# A nanobody against an Enterobacteriaceae phage protein

The starting design is a nanobody (VHH) that lies across a helix of a phage protein from Enterobacteriaceae, with CDR3 reaching a nearby strand. Every structure and binding outcome here is predicted, and none is measured.

Target sequence, possibly one domain of the protein: MTHTVTRLLPEAFERLAAIKAKYPDMKHTALVGELLKESVSLTPFDNVKGVAEGSKAIRITTGQLELLKAQSAVAGCSMIQVLSAKVHQLADKLEV

Starting nanobody: EVQLVESGGGLVQPGGSLTLSCAASGFTGDYIVLAWYRQAPGKKRELVAGITRGGLEVYMDSVKGRFTISRDNAKNSVYLQMNSLRAEDTAVYYCARITSDDDDDGFKLHWGQGTLVTVSS

Predicted starting complex, target first:
């Protein structure tokens, strides 16, 4: 399995870390898999221009990145905006 | 390599209070989450409270309003104030520090040895 890097907005990274603390035995790739299952309502008005200041790198498999790219294209929003929104939605669902 | 040492556990009456402390020593680096977990006999270790570097606090439902996590970053320390203690709070309490990692998980957890809290009349 090949890994690469994607990025999260700072507040989303904080919430992902809180999810990991709540479920410490969940493997990282499984956690990212759960994120990619979240459906978010975004429009191009929600998009983040350029690389957001303070963004944080996280590991992602190349297969998961290709899925995120497709989701980003459908939403008309950058990958960082799409993935960050999914983190917030999952965190809300898990009450983190 | 970071070392985590818990203190403050002991025997306390129901309704009582305890403060747990955890000091980190060695190369501590930046952390992402500081947390307290507990494990009662026959149960899985569970998150009690956590605080992220950015100040986001999380609590398990059964301790909300009774327990408070706090930290002193200058002292590399994290604390758990436990008030209104109940028999079901009896457990070994573990300090944990979550950092970034070089391996596939993206996060690495560092555990203390634990401190026993017994709530008994």
């Amino acid at each position: 399995m090949t890994h690469t890097v994607t990025r999260l907005l700072p507040e989303a990274f904080e919430r992902l870390a809180a999810i990991k603390a709540k479920y410490p035995d969940m493997k990282h790739t499984a956690l990212v898999g759960e994120l990619l299952k979240e459906s978010v309502s975004l429009t191009p008005f929600d998009n983040v221009k350029g690389v957001a200041e303070g963004s944080k790198a996280i590991r992602i498999t190349t297969g998961q990145l290709e899925l995120l790219k497709a989701q980003s294209a459908v939403a008309g929003c950058s990958m960082i905006q799409v993935l960050s929104a999914k983190v917030h939605q999952l965190a809300d669902k898990l009450e983190v | 390599e970071v070392q985590l040492v818990e203190s403050g556990g002991g025997l306390v009456q129901p309704g009582g209070s305890l403060t747990l402390s955890c000091a980190a020593s060695g190369f501590t680096g930046d952390y992402i989450v500081l947390a307290w977990y507990r494990q009662a006999p026959g149960k899985k270790r569970e998150l009690v409270a956590g605080i992220t570097r950015g100040g986001l606090e999380v609590y398990m439902d059964s301790v909300k309003g009774r327990f408070t996590i706090s930290r002193d970053n200058a002292k590399n320390s994290v604390y758990l104030q436990m008030n209104s203690l109940r028999a079901e709070d009896t457990a070994v309490y573990y300090c944990a520090r979550i950092t970034s990692d070089d391996d596939d998980d993206g996060f690495k957890l560092h555990w203390g040895q634990g401190t026993l809290v017994t709530v008994s009349s």

Numbering is sequential along each chain and follows no antibody scheme. Binder I32, V33, I98 and F107 cover the helix face formed by target F13, A17, K20 and A21. In CDR2, T52 and the backbone of G54 hydrogen-bond to target E14, while the acidic CDR3 stretch from D102 to D105 meets target R59 and H28. All substitutions are in the binder, and each variant is compared with the working design, the best so far.

## CDR2 and the CDR3 tip

G54R with D105G is predicted to leave binding about the same. R54 adds a salt bridge to target E14. G105 trades hydrogen bonds with target H28 for a backbone bond to target R59, which binder D103 releases. Gains and losses may cancel, and the starting design stays.

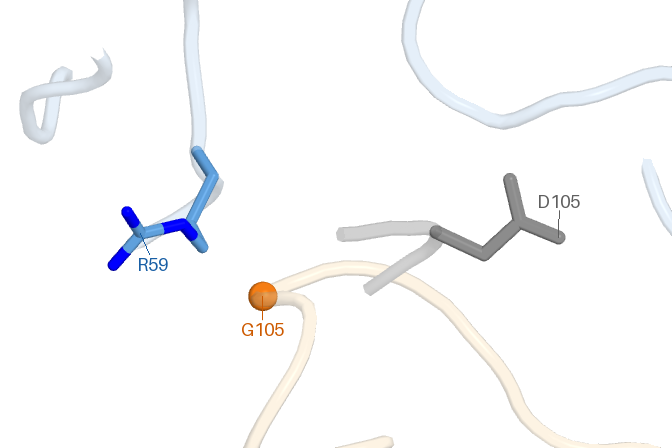
D105G near target R59, with the old binder overlaid on the new pose (old residue gray, new orange, target blue). In every panel, a dashed line is a polar contact in that particular model; some don't hold up in repeat predictions, and the text doesn't count them.

T52D with G106T is predicted to diminish binding severely. The variant has no reliable pose, so its contacts cannot be read. Aspartate would put a negative charge beside target E14, the former partner of T52, and threonine may restrict the loop where glycine grazed target H28. Either could be responsible.

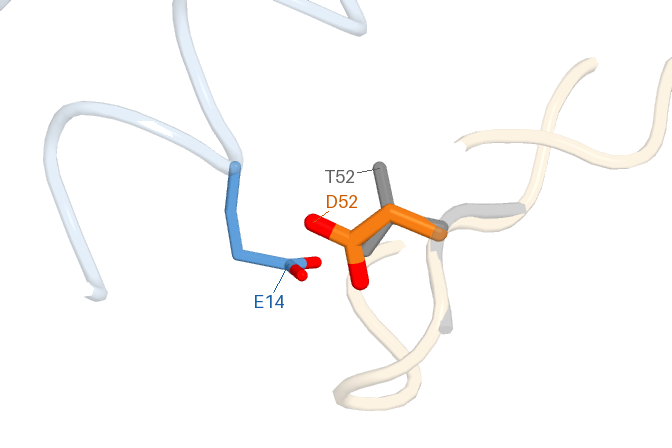
T52D beside target E14, with the variant placed on the earlier pose.

Together, G54R, S100D and D105F are predicted to boost binding greatly, and this variant becomes the working design. R54 forms a salt bridge with target E11. Where serine had no steady partner, D100 rests against target F13 and pairs with target K56. F105 leaves target H28 to lie across target V5, A57, I58 and R59, bonding backbone to backbone with the last. Binder D102 and D103 lose their bonds to that arginine. Covering the strands with an aromatic ring plausibly helps, though no substitution is isolated.

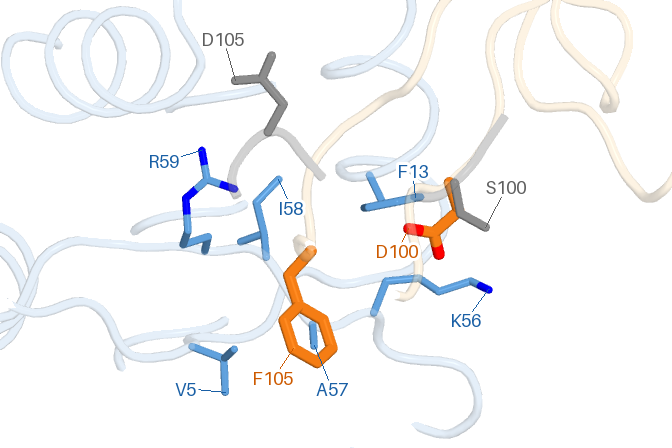
D105F and S100D among target V5, F13 and K56 to R59, with the old binder overlaid on the new pose.

## The target's strands and helix face

The combination of R54S, D100E and F105G is predicted to diminish binding. S54 hydrogen-bonds to target E14 but gives up the salt bridge to target E11, while E100 preserves the pairing with target K56. G105 retains only its backbone bond. The missing ring and positive charge are both likely costs.

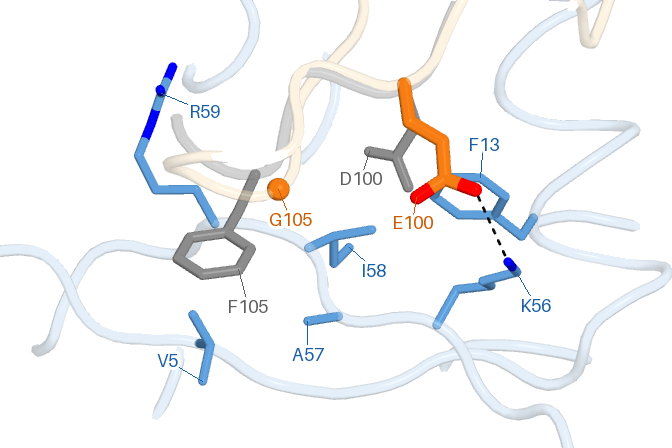
F105G and D100E with target V5, F13 and K56 to R59.

Pairing I98V with F105G is predicted to diminish binding sharply. The shorter V98 scarcely reaches target A21, and G105 uncovers the strands, although it gains a backbone bond to target H28. Thinning the nonpolar contact on helix and strands at once may explain the size of the drop.

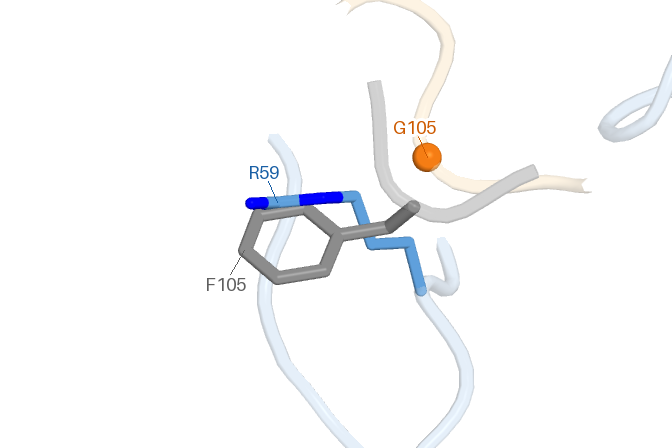
F105G near target R59, with the old binder overlaid on the new pose.

I98L and D104S are predicted to diminish binding. L98 spreads from target A21 onto A17 and K20, while binder L109 loses touch with that lysine. S104 keeps the backbone bond to target R59 but cannot form the salt bridge, which suggests that an acid is useful here.

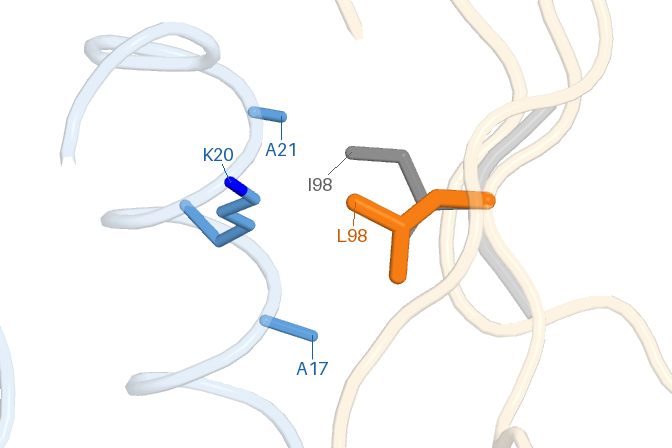
I98L against target A17, K20 and A21.

A variant with D102P and F105A is predicted to diminish binding. Neither residue at binder position 102 has a steady target contact. A105 still touches target I58 and R59 but falls short of V5 and A57. A methyl group seems a poor replacement for the ring, though proline could also alter the loop.

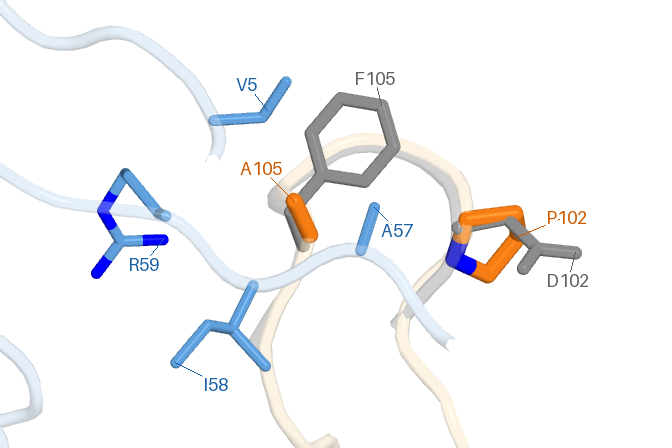
F105A and D102P with target V5, A57, I58 and R59.

Introducing R54Y, I98W and F107W is predicted to diminish binding. Y54 loses the salt bridge to target E11, W98 extends to target K20 and P24, and W107 stays on the helix but leaves target I58. The pose shifts, and binder I32 and V58 lose contacts, perhaps because the larger rings cannot fit the earlier arrangement.

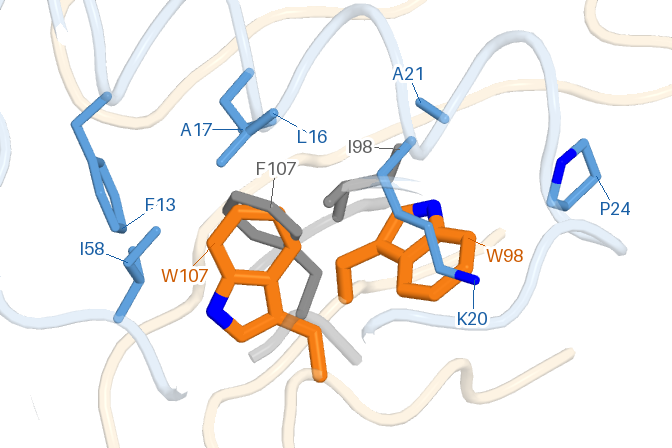
F107W and I98W among target F13, L16, A17, K20, A21, P24 and I58.

## The flanks of the helix

L56I with L109H is predicted to diminish binding steeply. No dependable pose emerges, leaving the cause uncertain. L56 only brushed target R15 and V96, whereas L109 lay against target K20 and P24, a patch that the more polar histidine may suit poorly.

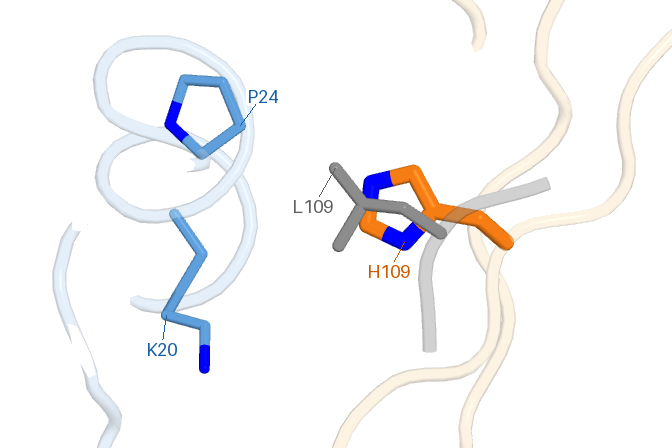
L109H with target K20 and P24.

I32L and D104E are predicted to boost binding, and both enter the working design. L32 keeps target F13 and A17 but leaves E14, while E104 holds the same backbone bond and salt bridge to target R59 as aspartate did. Target E14 gains a salt bridge from binder R54 and loses its hydrogen bond from binder T52. These small exchanges do not clearly explain the gain.

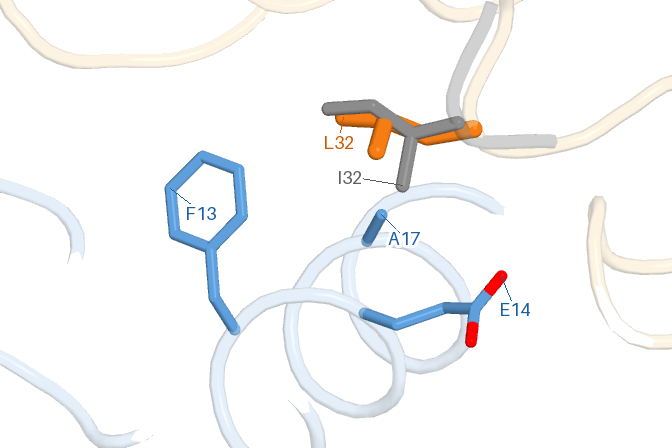
I32L beside target F13, E14 and A17.

Combining R53L, V58I and F105G is predicted to diminish binding. L53 preserves the backbone bond to target E14, and binder I58 touches target A18 as well as V96. The evident loss is again the ring's coverage of the strands.

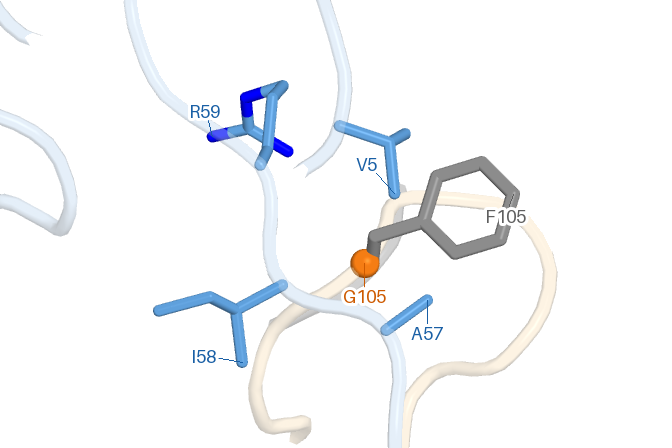
F105G opposite target V5, A57, I58 and R59.

F105G alongside L109I is predicted to diminish binding. I109 maintains leucine's contacts with target K20 and P24, and binder T52 regains its bond to target E14. Since G105 keeps the backbone bond to target R59, the phenylalanine side chain is probably what is missed.

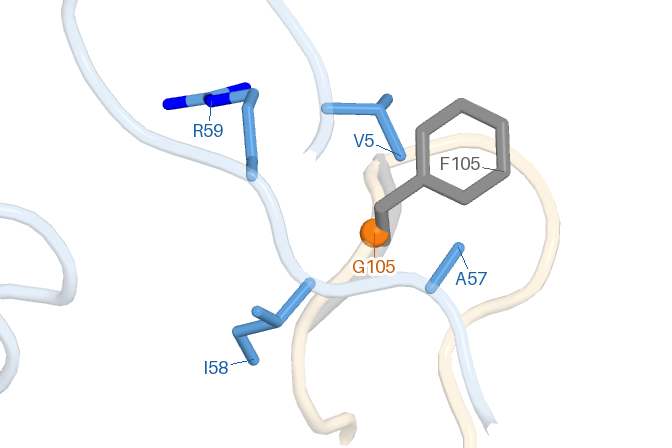
F105G with target V5 and A57 to R59.

## CDR3 along the helix

D100W with F107Y is predicted to diminish binding heavily. W100 touches target F13, K56 and I58 but forfeits the salt bridge. Y107 hydrogen-bonds to the backbone of target A17 and loses target F13, while binder L109 leaves target K20. A hydroxyl may sit badly in this largely nonpolar site, although tryptophan's bulk could also contribute.

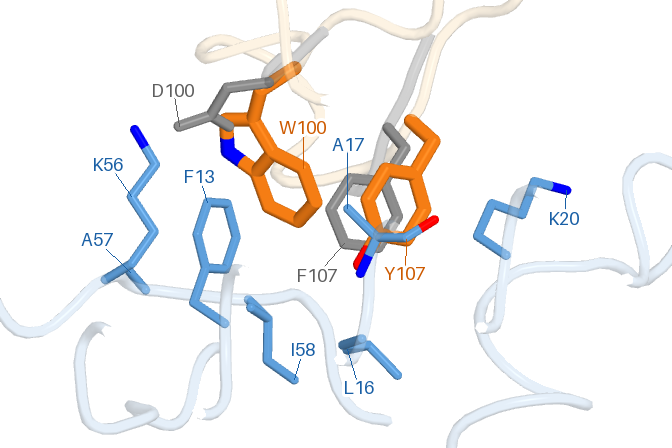
F107Y and D100W among target F13, L16, A17, K20 and K56 to I58.

The pair I98L and L109D is predicted to diminish binding. L98 moves from target A21 to A17 and K20. D109 hardly reaches target P24 and forms no salt bridge with target K20, so its charge apparently offers nothing in return for leucine's lost contact.

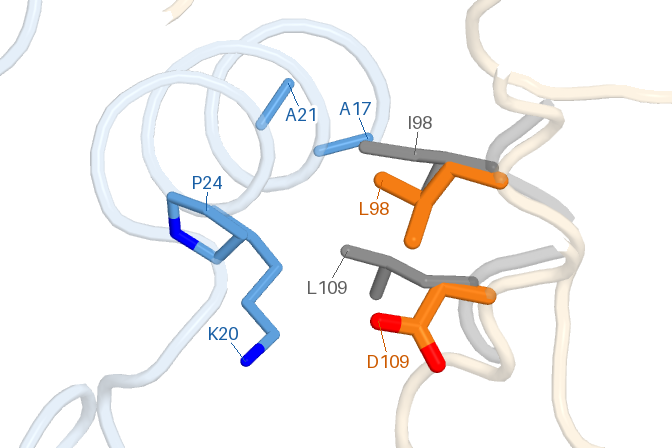
I98L and L109D near target A17, K20, A21 and P24.

With V33L and D100Y, predicted binding is essentially unchanged, and neither is kept. L33 shifts from target A17 to A18 and A21. Y100 lies against target F13 and K56, replacing the salt bridge with a hydrogen bond to the backbone of target A57. That salt bridge therefore seems dispensable when other contacts compensate.

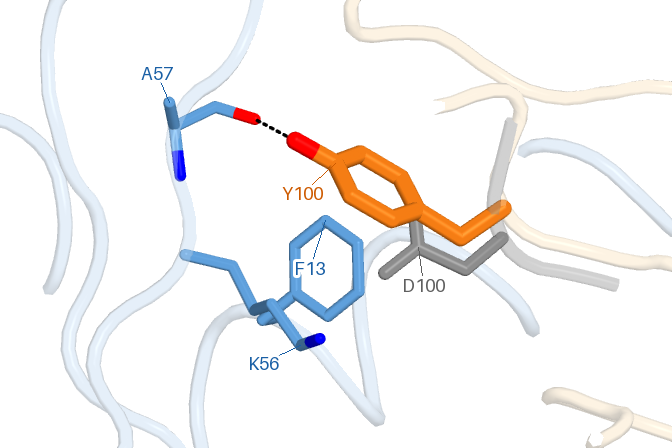
D100Y beside target F13, K56 and A57.

## CDR2, the target's C-terminus and the strands

L56R with V58I is predicted to boost binding, and the working design takes both. R56 settles against target V96, which leucine only grazed, despite lying near the like charge of target R15. Binder I58 keeps valine's contact with target V96. Binder T52 regains its bond to target E14, and R54 now leans on target E11. A closer CDR2 fit is plausible, but the credit cannot be divided.

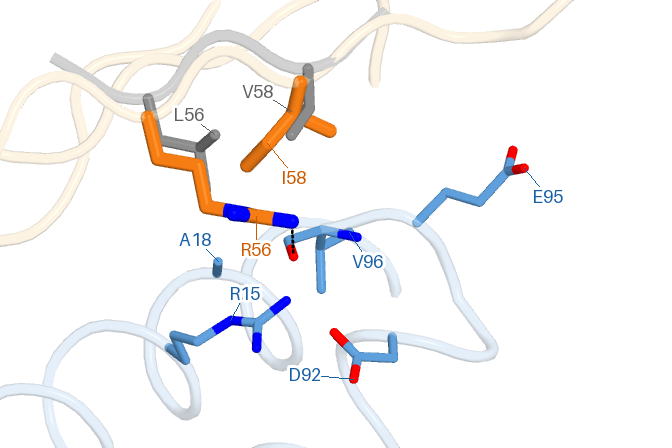
V58I and L56R with target R15, A18, D92, E95 and V96.

R54K, I98L and F105Y together leave predicted binding about level, so the working design stands. K54 forms salt bridges with target E11 and E14, and binder R53 also pairs with E14, but hydrogen bonds from CDR2 to that glutamate disappear. L98 adds target A17 and K20, and Y105 reproduces phenylalanine's contacts, suggesting that either ring suits the strands.

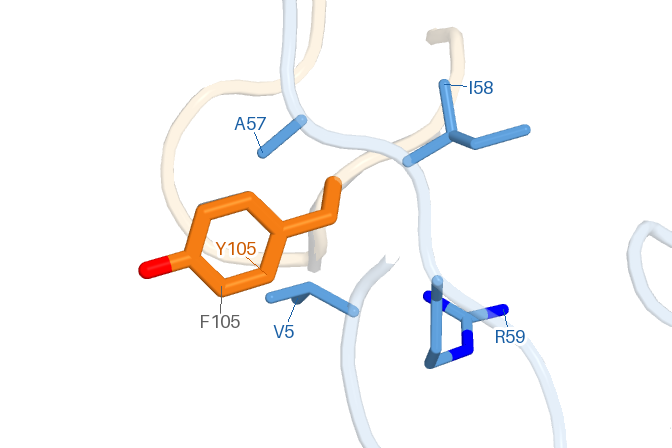
F105Y against target V5, A57, I58 and R59.

## The whole interface

The best design carries I32L, G54R, L56R, V58I, S100D, D104E and D105F, which together are predicted to boost binding greatly over the start. Its interface is modelled with confidence.

Final nanobody: EVQLVESGGGLVQPGGSLTLSCAASGFTGDYLVLAWYRQAPGKKRELVAGITRRGREIYMDSVKGRFTISRDNAKNSVYLQMNSLRAEDTAVYYCARITDDDDEFGFKLHWGQGTLVTVSS

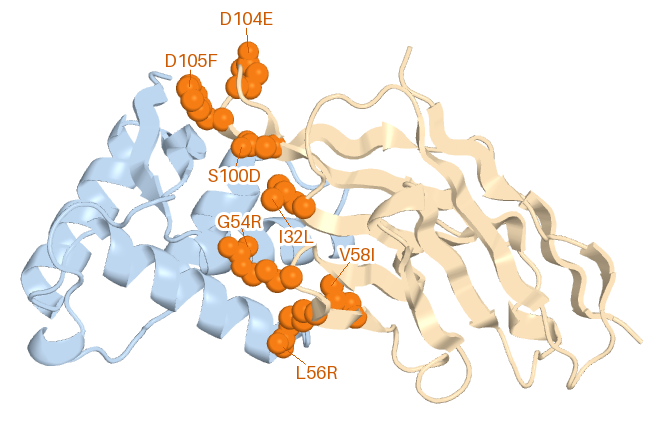
The final complex, with the target pale blue, the binder pale orange and side chains that differ from the start as orange spheres.

The predictions favor an aromatic side chain at binder position 105, spread over target V5 and A57 to R59. This is the most consistent lesson, since every variant that reduces the ring to glycine or alanine fares worse, though always alongside other substitutions. On the helix face and target P24, they favor nonpolar side chains of matching size: binder L32, V33, I98, F107 and L109.

Around this core, the favored design sets binder R54 near target E11 and E14, T52 beside that same E14, and an acid at 104 against target R59. Binder D100 meets target F13 and K56, where tyrosine also appears tolerable, and binder R56 and I58 cover target V96.

The predictions argue against shrinking binder position 98, placing tryptophans at both 98 and 107, or removing the charge at 104. They also disfavor variants with an acid at 52, a polar residue at 109, or tyrosine at 107 together with tryptophan at 100. Each of these cautions is inferred from substitutions made in combination.